Interviewer: The starting design is an 88-residue minibinder against a haloacid dehalogenase domain protein hydrolase from Cyanophyceae.

Target: MRLILDFDGVIADLSERYYRVYRWSLTEIATPEQTITPLSKTDFWQLERLKTTRPEIALKSGLTNSQTKQYIQLRKENAHALKNMIHDRIIDGSLQALQIAKSLGWEIMTVTMRRHSELAEVIRLNPRLEEFFPGDRRFTKPEEAEHDRDLNQKPLLLKTTLASLSPAESTWMVGDTEADIRAAQTCNIPVIAVLSGIRDRQILEDFRPDYIANDLLEAVTLIQTKL

Starting binder: SFRERFRARMREVKALVDEVERLLDASGDPGVAEIRRQEEDLKAMVDDLDEEASSSGSSSGGDEDDDDLLELYRRLALEKLEELRRRQ

The two are predicted to dock like this:
């Protein structure tokens, strides 16, 4: 049994890092005379999960239309900076799920749109993950890849990854976004979408994953019932 | 391609901004002064994004964000256009 995992929203919780960069970006952009209404972390994360655009989140926070580009630029520069990876945490139950999958002899790997350096830093900061994702089980977006949306690029990354591997008797994918669902469907792999990441349930349902689970632990349990 | 689709949308948004400007220039109604200020800001934002995408800004990893900005600008232009047409 081969288990292919997205990293973000399945293993790593990004919400604190994203929220800190959001709050910091507002303070950098706002003028002293401007009234800013920062969202709570809960409200901010719900908007992200609904795929509210970054310009819209900036506007809801009290920034002007002309300030939205600066917000996007600060987020691009800082949300994925290696120094901020310290804020990422392992999602509750994910280590237990990985341990169960390993004890069952499953081949565990990650296919992620993170850069190699970003993934390496999060694993370095969370060394209990190293035993589940040795270097030859980490598949990241190539640095030279042509720019496109994740929805279009994740299927290509997954296809390339599978072409580099020996055939498996059974393969399952677990992800938290529509890009994961579409990648699995394109490659004819059953997919479980988890609610622990950056998407609302309805968005995931619209892409018709094979199953929806609350988190990786529930997903691993579900796969066991189908083997 | 993504670049071709982005350029087509940019042309569409610029056409919308030009039409808003045309209606503003044709209006003698002093009640559209705020709409004119907003259109001037919108035109500057659209031109800035277009200029950045034409030079070397396409190398950034945030082209999806540029697409989201362009959609915001499109909605702003349509809102102004609809408001001006209602006044006429």
């Amino acid at each position: 049994m081969r288990l292919i995992l997205d990293f973000d929203g399945v293993i790593a919780d990004l919400s604190e890092r994203y929220y800190r960069v959001y709050r910091w970006s507002l303070t950098e952009i706002a003028t002293p005379e401007q009234t800013i209404t920062p969202l709570s972390k809960t409200d901010f994360w719900q908007l992200e999960r609904l795929k509210t655009t970054r310009p819209e989140i900036a506007l809801k926070s009290g920034l002007t239309n002309s300030q939205t580009k600066q917000y996007i630029q600060l987020r691009k520069e800082n949300a994925h900076a290696l120094k901020n990876m310290i804020h990422d945490r392992i999602i509750d139950g994910s280590l237990q799920a990985l341990q169960i999958a390993k004890s069952l002899g499953w081949e565990i790997m990650t296919v992620t749109m993170r850069r190699h350096s970003e993934l390496a830093e999060v694993i370095r900061l969370n060394p209990r993950l190293e035993e589940f994702f040795p270097g030859d089980r980490r598949f990241t977006k190539p640095e030279e890849a042509e720019h496109d949306r994740d929805l279009n690029q994740k299927p290509l990354l997954l296809k390339t990854t599978l072409a580099s591997l020996s055939p498996a008797e059974s393969t399952w994918m677990v992800g938290d976004t529509e890009a994961d669902i579409r990648a699995a469907q394109t490659c004819n792999i059953p997919v479980i979408a988890v609610l622990s990441g950056i998407r609302d349930r309805q968005i995931l349902e619209d892409f018709r994953p094979d199953y929806i689970a609350n988190d990786l632990l529930e997903a691993v349990t579900l796969i066991q019932t189908k083997l | 391609s993504f670049r071709e689709r982005f350029r087509a949308r940019m042309r569409e948004v610029k056409a919308l901004v030009d039409e808003v400007e045309r209606l503003l220039d044709a209006s003698g109604d002093p009640g559209v002064a705020e709409i004119r200020r907003q259109e001037e800001d919108l035109k500057a934002m659209v031109d800035d994004l277009d200029e950045e995408a034409s030079s070397s800004g396409s190398s950034s990893g945030g082209d999806e964000d540029d697409d989201d900005l362009l959609e915001l600008y499109r909605r702003l232009a349509l809102e102004k256009l609809e408001e001006l047409r209602r006044r006429q």

How does it sit?

Designer: The binder's helix 3 supplies most of the interface. Its Leu69 rests among the target's Pro55, Thr68, Lys69 and Ile72, while its acidic residues pair with the target's Arg54, Lys76 and Arg149. Helix 2 adds salt bridges to target Lys69. The structures and every change in binding are computed, not measured.

Interviewer: What happens in the first step, E52K with D65N?

Designer: Binder Glu52 pairs with target Lys69, and binder Asp65 pairs with target Arg54 while touching Ile72. The mutations are predicted to impair binding severely, so the start remains the parent, the design on which the next step builds. The variant has no reliable placement. Reversing one charge and neutralizing another probably costs both salt bridges.

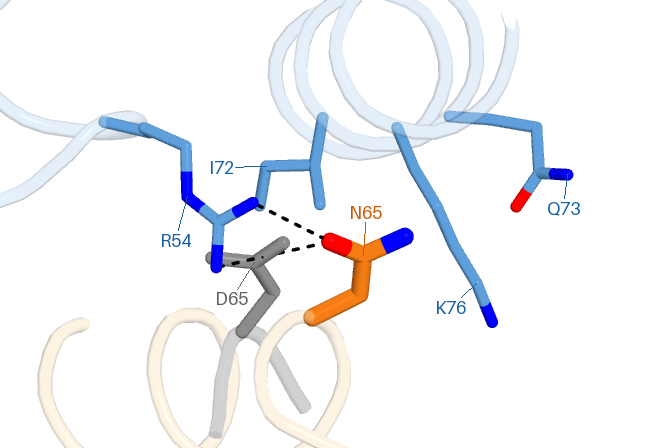
D65N near target Arg54, Ile72 and Lys76, with the old side chain gray, the new one orange and target residues blue. Only one of the repeated predictions is pictured each time, with dashes for its possible hydrogen bonds; the text counts only contacts that most of the models share.

Interviewer: And D48A with L69F?

Designer: Binder Asp48 also pairs with target Lys69, and binder Leu69 occupies the patch around target Pro55 and Ile72. Computed binding goes down sharply, and the binder's position becomes uncertain. Alanine cannot form a salt bridge, and phenylalanine may be too bulky, so either could be responsible.

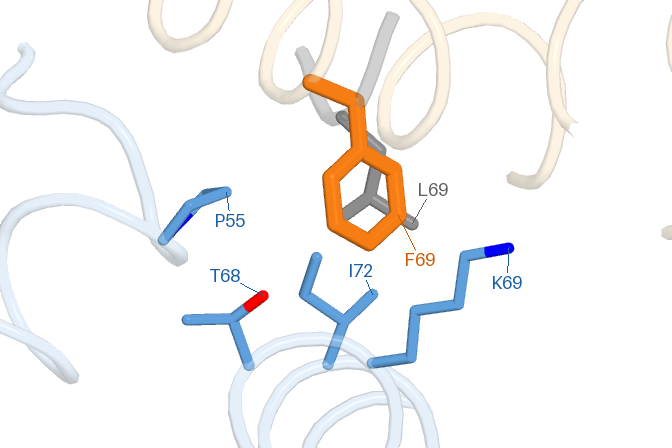
L69F among target Pro55, Thr68, Lys69 and Ile72.

Interviewer: What about L72F and L76I?

Designer: Binder Leu72 lies against target Leu59 and Thr68, and binder Leu76 against target Asn65. Predicted affinity is much lower. The phenylalanine meets target Pro55, Glu56 and Leu59, while the isoleucine finds no lasting partner. Binder Met45 and Glu64 also lose their original contacts, suggesting that the altered shapes disturb how the binder sits.

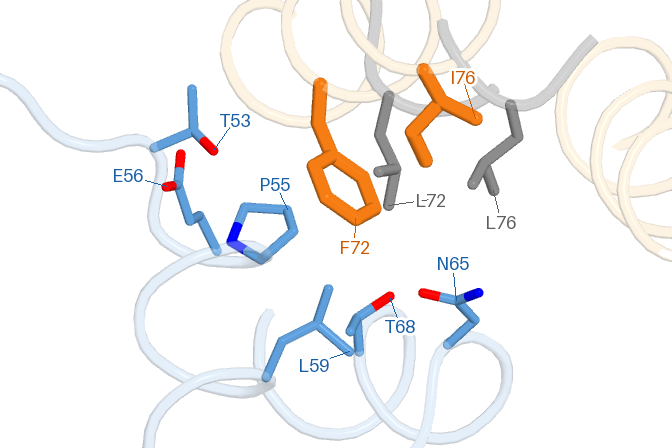
L72F and L76I with target Pro55, Glu56, Leu59, Asn65 and Thr68.

Interviewer: How do R5Q, L49A and D66N fare?

Designer: Binder Arg5 and Leu49 only graze target Asp148 and Lys69, respectively, whereas binder Asp66 pairs with target Lys76. This step is predicted to diminish binding greatly, and no dependable arrangement emerges. Asparagine keeps aspartate's size without its charge, so the lost salt bridge is a plausible cause, though the other mutations may contribute.

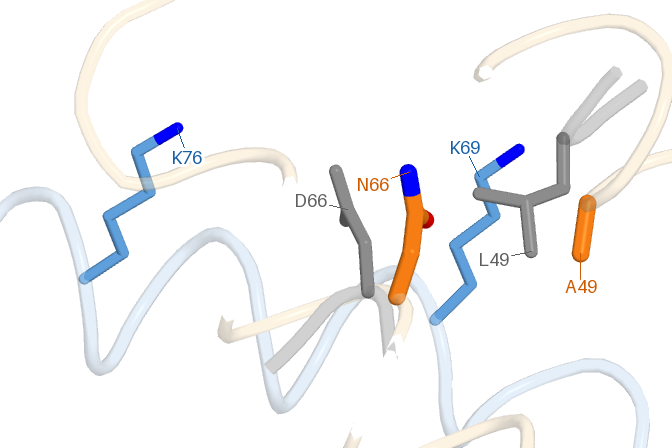
D66N and L49A beside target Lys76 and Lys69.

Interviewer: What do E64S and L72N do?

Designer: Binder Glu64 lies along target Arg149 in a salt bridge, and binder Leu72 covers target Leu59 and Thr68. Computed binding goes down steeply. There is no trustworthy complex to inspect, but serine gives up a charge, and polar asparagine probably suits that greasy surface poorly.

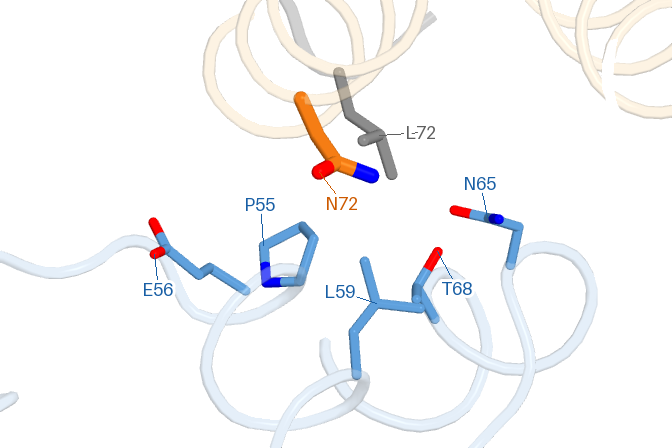
L72N near target Pro55, Leu59 and Thr68.

Interviewer: And L49D together with E52K?

Designer: Both binder positions face target Lys69, Leu49 brushing it and Glu52 pairing with it. Predicted affinity is far lower, and the binder cannot be placed with confidence. Lysine at 52 probably repels the target's lysine, and the added acid evidently does not rescue the design. Still, neither step containing E52K isolates it.

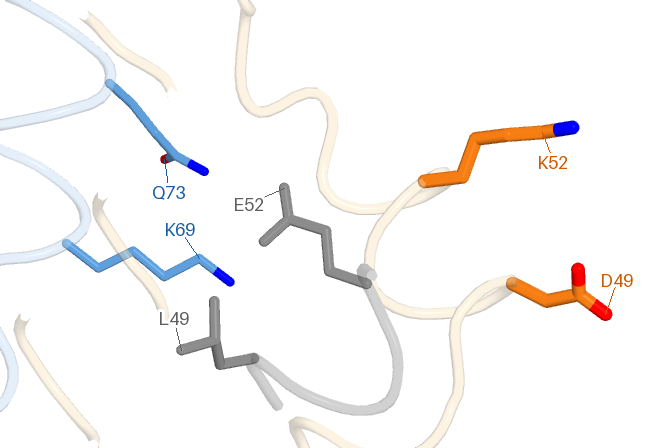
E52K and L49D near target Lys69 and Gln73, with the variant laid onto the parent's pose.

Interviewer: What follows from M45E and D66G?

Designer: Binder Met45, in helix 2, leans on target Ser66, and binder Asp66 bridges to target Lys76. Together the mutations are predicted to impair binding heavily. The binder shifts, with Glu45 taking over target Lys69 from Glu52. Gly66 has no steady partner, and binder Asp65 picks up target Lys76 instead. Packing against target His147 and Arg149 is lost, which the new pairings apparently fail to repay. Glycine may also loosen helix 3.

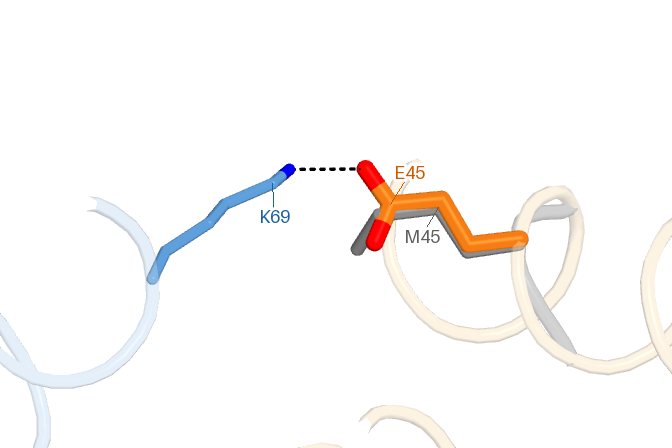
M45E beside target Lys69, with the old binder laid onto the new pose.

Interviewer: What comes of D41E and E52D?

Designer: In helix 2, binder Asp41 has no regular partner, and binder Glu52 has its bridge to target Lys69. The pair is predicted to improve binding, so both mutations enter the parent. The shorter Asp52 keeps the bridge, while Glu41 touches target Ser66 and hydrogen-bonds to it. Extra reach at 41 may help, as may a less flexible acid at 52.

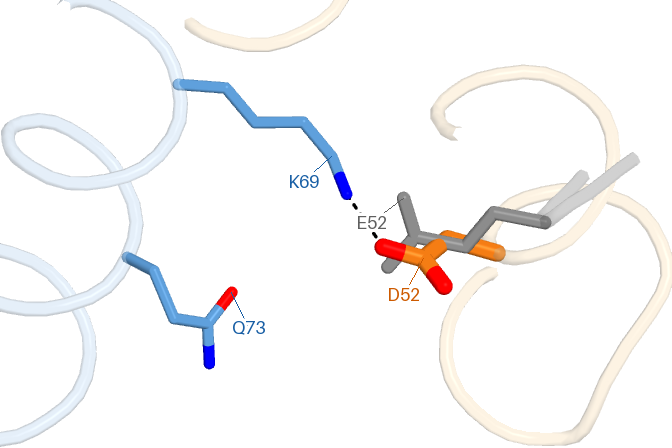
E52D near target Lys69 and Gln73.

Interviewer: How about F2D and S60A?

Designer: Binder Phe2, in helix 1, now only skims target Asp148 and Arg149, and Ser60 in the binder's loop brushes target His147. Predicted affinity is higher, and this variant becomes the parent. Asp2 forms a salt bridge with target Arg149, despite sitting near the negative Asp148, while Ala60 makes no lasting contact. The backbone of binder Gly62 also gains a hydrogen bond to target Arg149, and binder Asp65 a bridge to target Lys76. These attractions probably outweigh the repulsion.

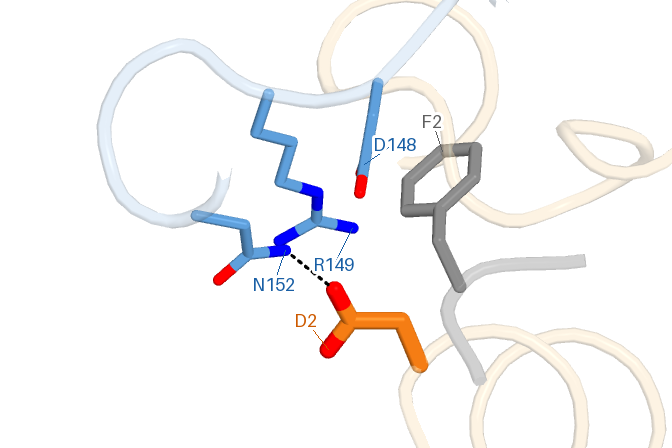
F2D with target Asp148, Arg149 and Asn152.

Interviewer: What happens with R7M, G62V and D68A?

Designer: Binder Arg7 has no consistent contact with the target, Gly62 has that backbone bond, and Asp68 in helix 3 rests on target Thr53 and Pro55. Computed binding goes up, and all three mutations are carried forward. Met7 stays off the interface, Val62 keeps the bond, and Ala68 touches the same pair, so the contacts do not explain the gain. Alanine may suit a helix and an uncharged surface better than aspartate, or valine may stiffen the loop.

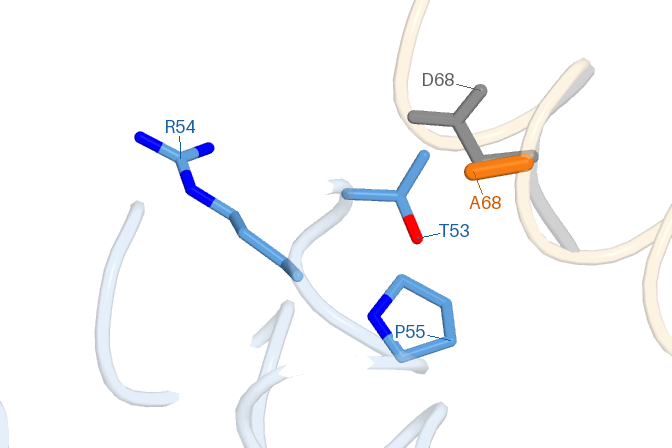
D68A beside target Thr53, Arg54 and Pro55.

Interviewer: And A60R with L69Y?

Designer: Binder Ala60 just reaches target Glu146, while binder Leu69 still sits among target Pro55, Thr68, Lys69 and Ile72. The step is predicted to diminish binding drastically, leaving the parent unchanged. No convincing placement emerges. Both aromatic replacements at 69 accompany large losses, which suggests limited room, although each comes with a second mutation.

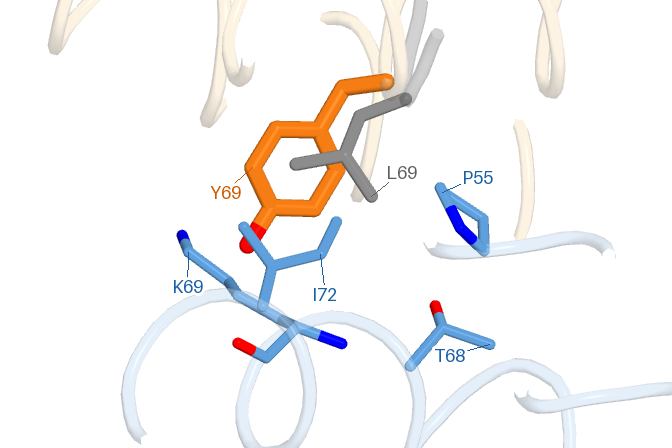
L69Y among target Pro55, Thr68, Lys69 and Ile72.

Interviewer: What do M45F, E64R and D67E bring?

Designer: Binder Met45 touches target Asn65 and Ser66. Binder Glu64 lies against target Arg149, with which binder Asp67 forms a salt bridge. Predicted affinity is much lower. Phe45 keeps only the serine contact, and Glu67 preserves the bridge. Arg64 still lies on target Arg149 but brings its positive charge near target Arg199, so repulsion is a likely contributor. Binder Asp2 also loses its packing against target Arg149, and binder Leu69 against target Thr68.

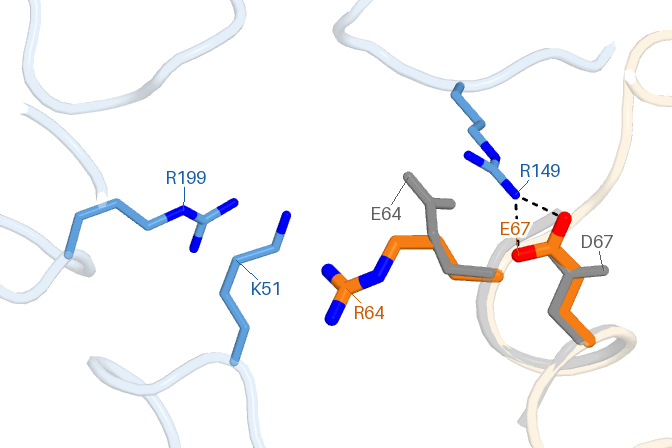
E64R and D67E near target Lys51, Arg149 and Arg199.

Interviewer: What about E64Q and D67S?

Designer: Both of the binder's acids meet target Arg149, Glu64 by packing and Asp67 by charge pairing. Computed binding goes down, though less steeply than in the previous step. Gln64 retains the packing, but Ser67 has no regular partner. Binder Asp2 and Val62 lose their hydrogen bonds to target Asn152 and Arg149, respectively. Removing the acids seems to loosen the whole cluster around that arginine.

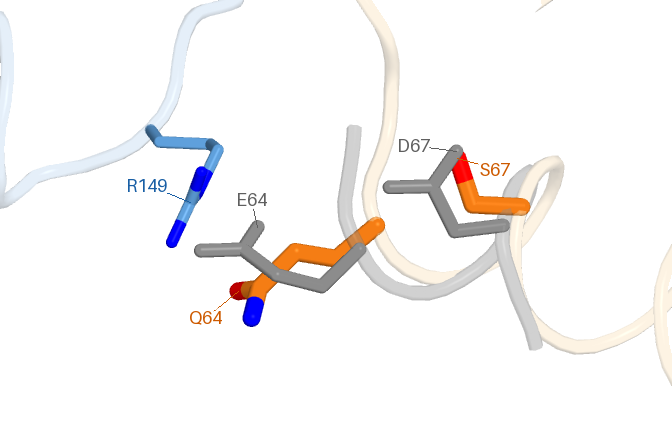
E64Q and D67S beside target Arg149.

Interviewer: How do G61N, D63H and L72A fare?

Designer: In the binder's loop, Gly61 grazes target His147 and Asp148, and Asp63 now pairs with target Lys76. Binder Leu72 rests on target Thr68. These mutations are predicted to impair binding severely. Asn61 settles against target Asp148 and His63 against target His147, giving up the salt bridge, while Ala72 merely brushes target Pro55. The new loop contacts probably cannot replace both a charge pair and leucine's bulk.

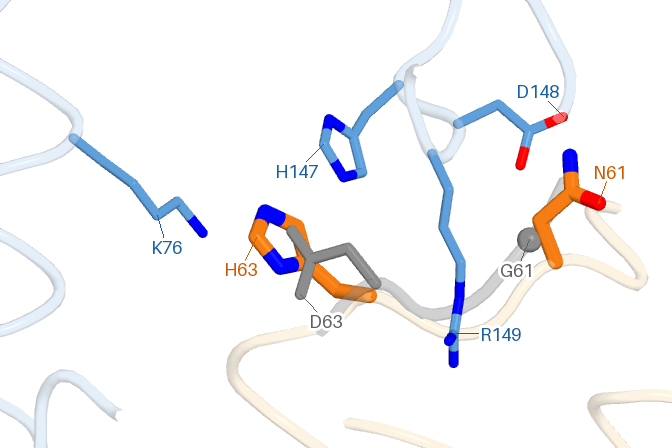
D63H and G61N with target Lys76, His147, Asp148 and Arg149.

Interviewer: And E41Q, D65E and D67M?

Designer: Binder Glu41 now makes only slight contact with target Ser66. Binder Asp65 bridges target Arg54 and Lys76 while touching Ile72, and binder Asp67 pairs with target Arg149. Predicted affinity is far lower, so the parent stands. Gln41 changes little. Glu65 keeps target Arg54 and Ile72 but loses Lys76, and Met67 finds no stable partner. Those lost bridges, along with the hydrogen bonds that binder Asp2 and Val62 give up, plausibly account for the drop.

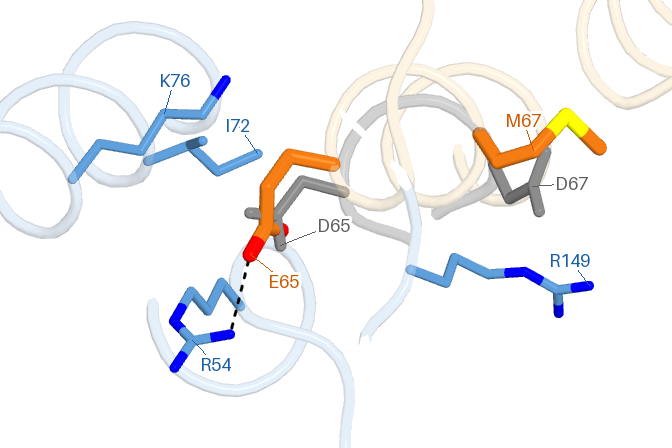
D65E and D67M near target Arg54, Ile72, Lys76 and Arg149.

Interviewer: Which design comes out best overall?

Designer: The parent carrying F2D, R7M, D41E, E52D, S60A, G62V and D68A. Its predicted affinity is far higher than the start's, and its interface is modelled with confidence.

Final binder: SDRERFMARMREVKALVDEVERLLDASGDPGVAEIRRQEEELKAMVDDLDEDASSSGSSAGVDEDDDALLELYRRLALEKLEELRRRQ

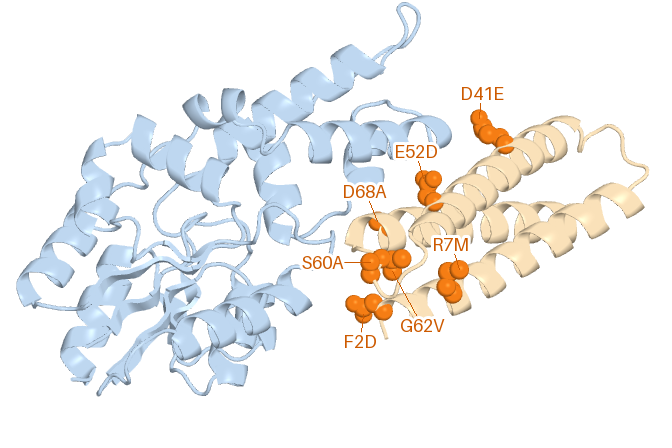
The whole final complex, with the target pale blue, the binder pale orange and side chains that differ from the start as orange spheres.

Interviewer: So what does this target want from a binder?

Designer: The predictions favor a compact nonpolar center surrounded by acids. Binder Leu69 fills the patch formed by target Pro55, Thr68, Lys69 and Ile72, supported by binder Ala68, Leu72, Leu76 and Met45. Around them, binder Asp48 and Asp52 pair with target Lys69, Asp63 and Asp65 with target Lys76, and Asp65 also with target Arg54. Binder Asp2 and Asp67 hold target Arg149, helped by binder Glu64 and the backbone at 62.

They disfavor positive charge at binder positions 52 and 64, removal of the bridging acids, aromatic rings at 69, and aromatic, polar or tiny replacements for Leu72. Since every step combines mutations, these preferences are inferences from the overall pattern.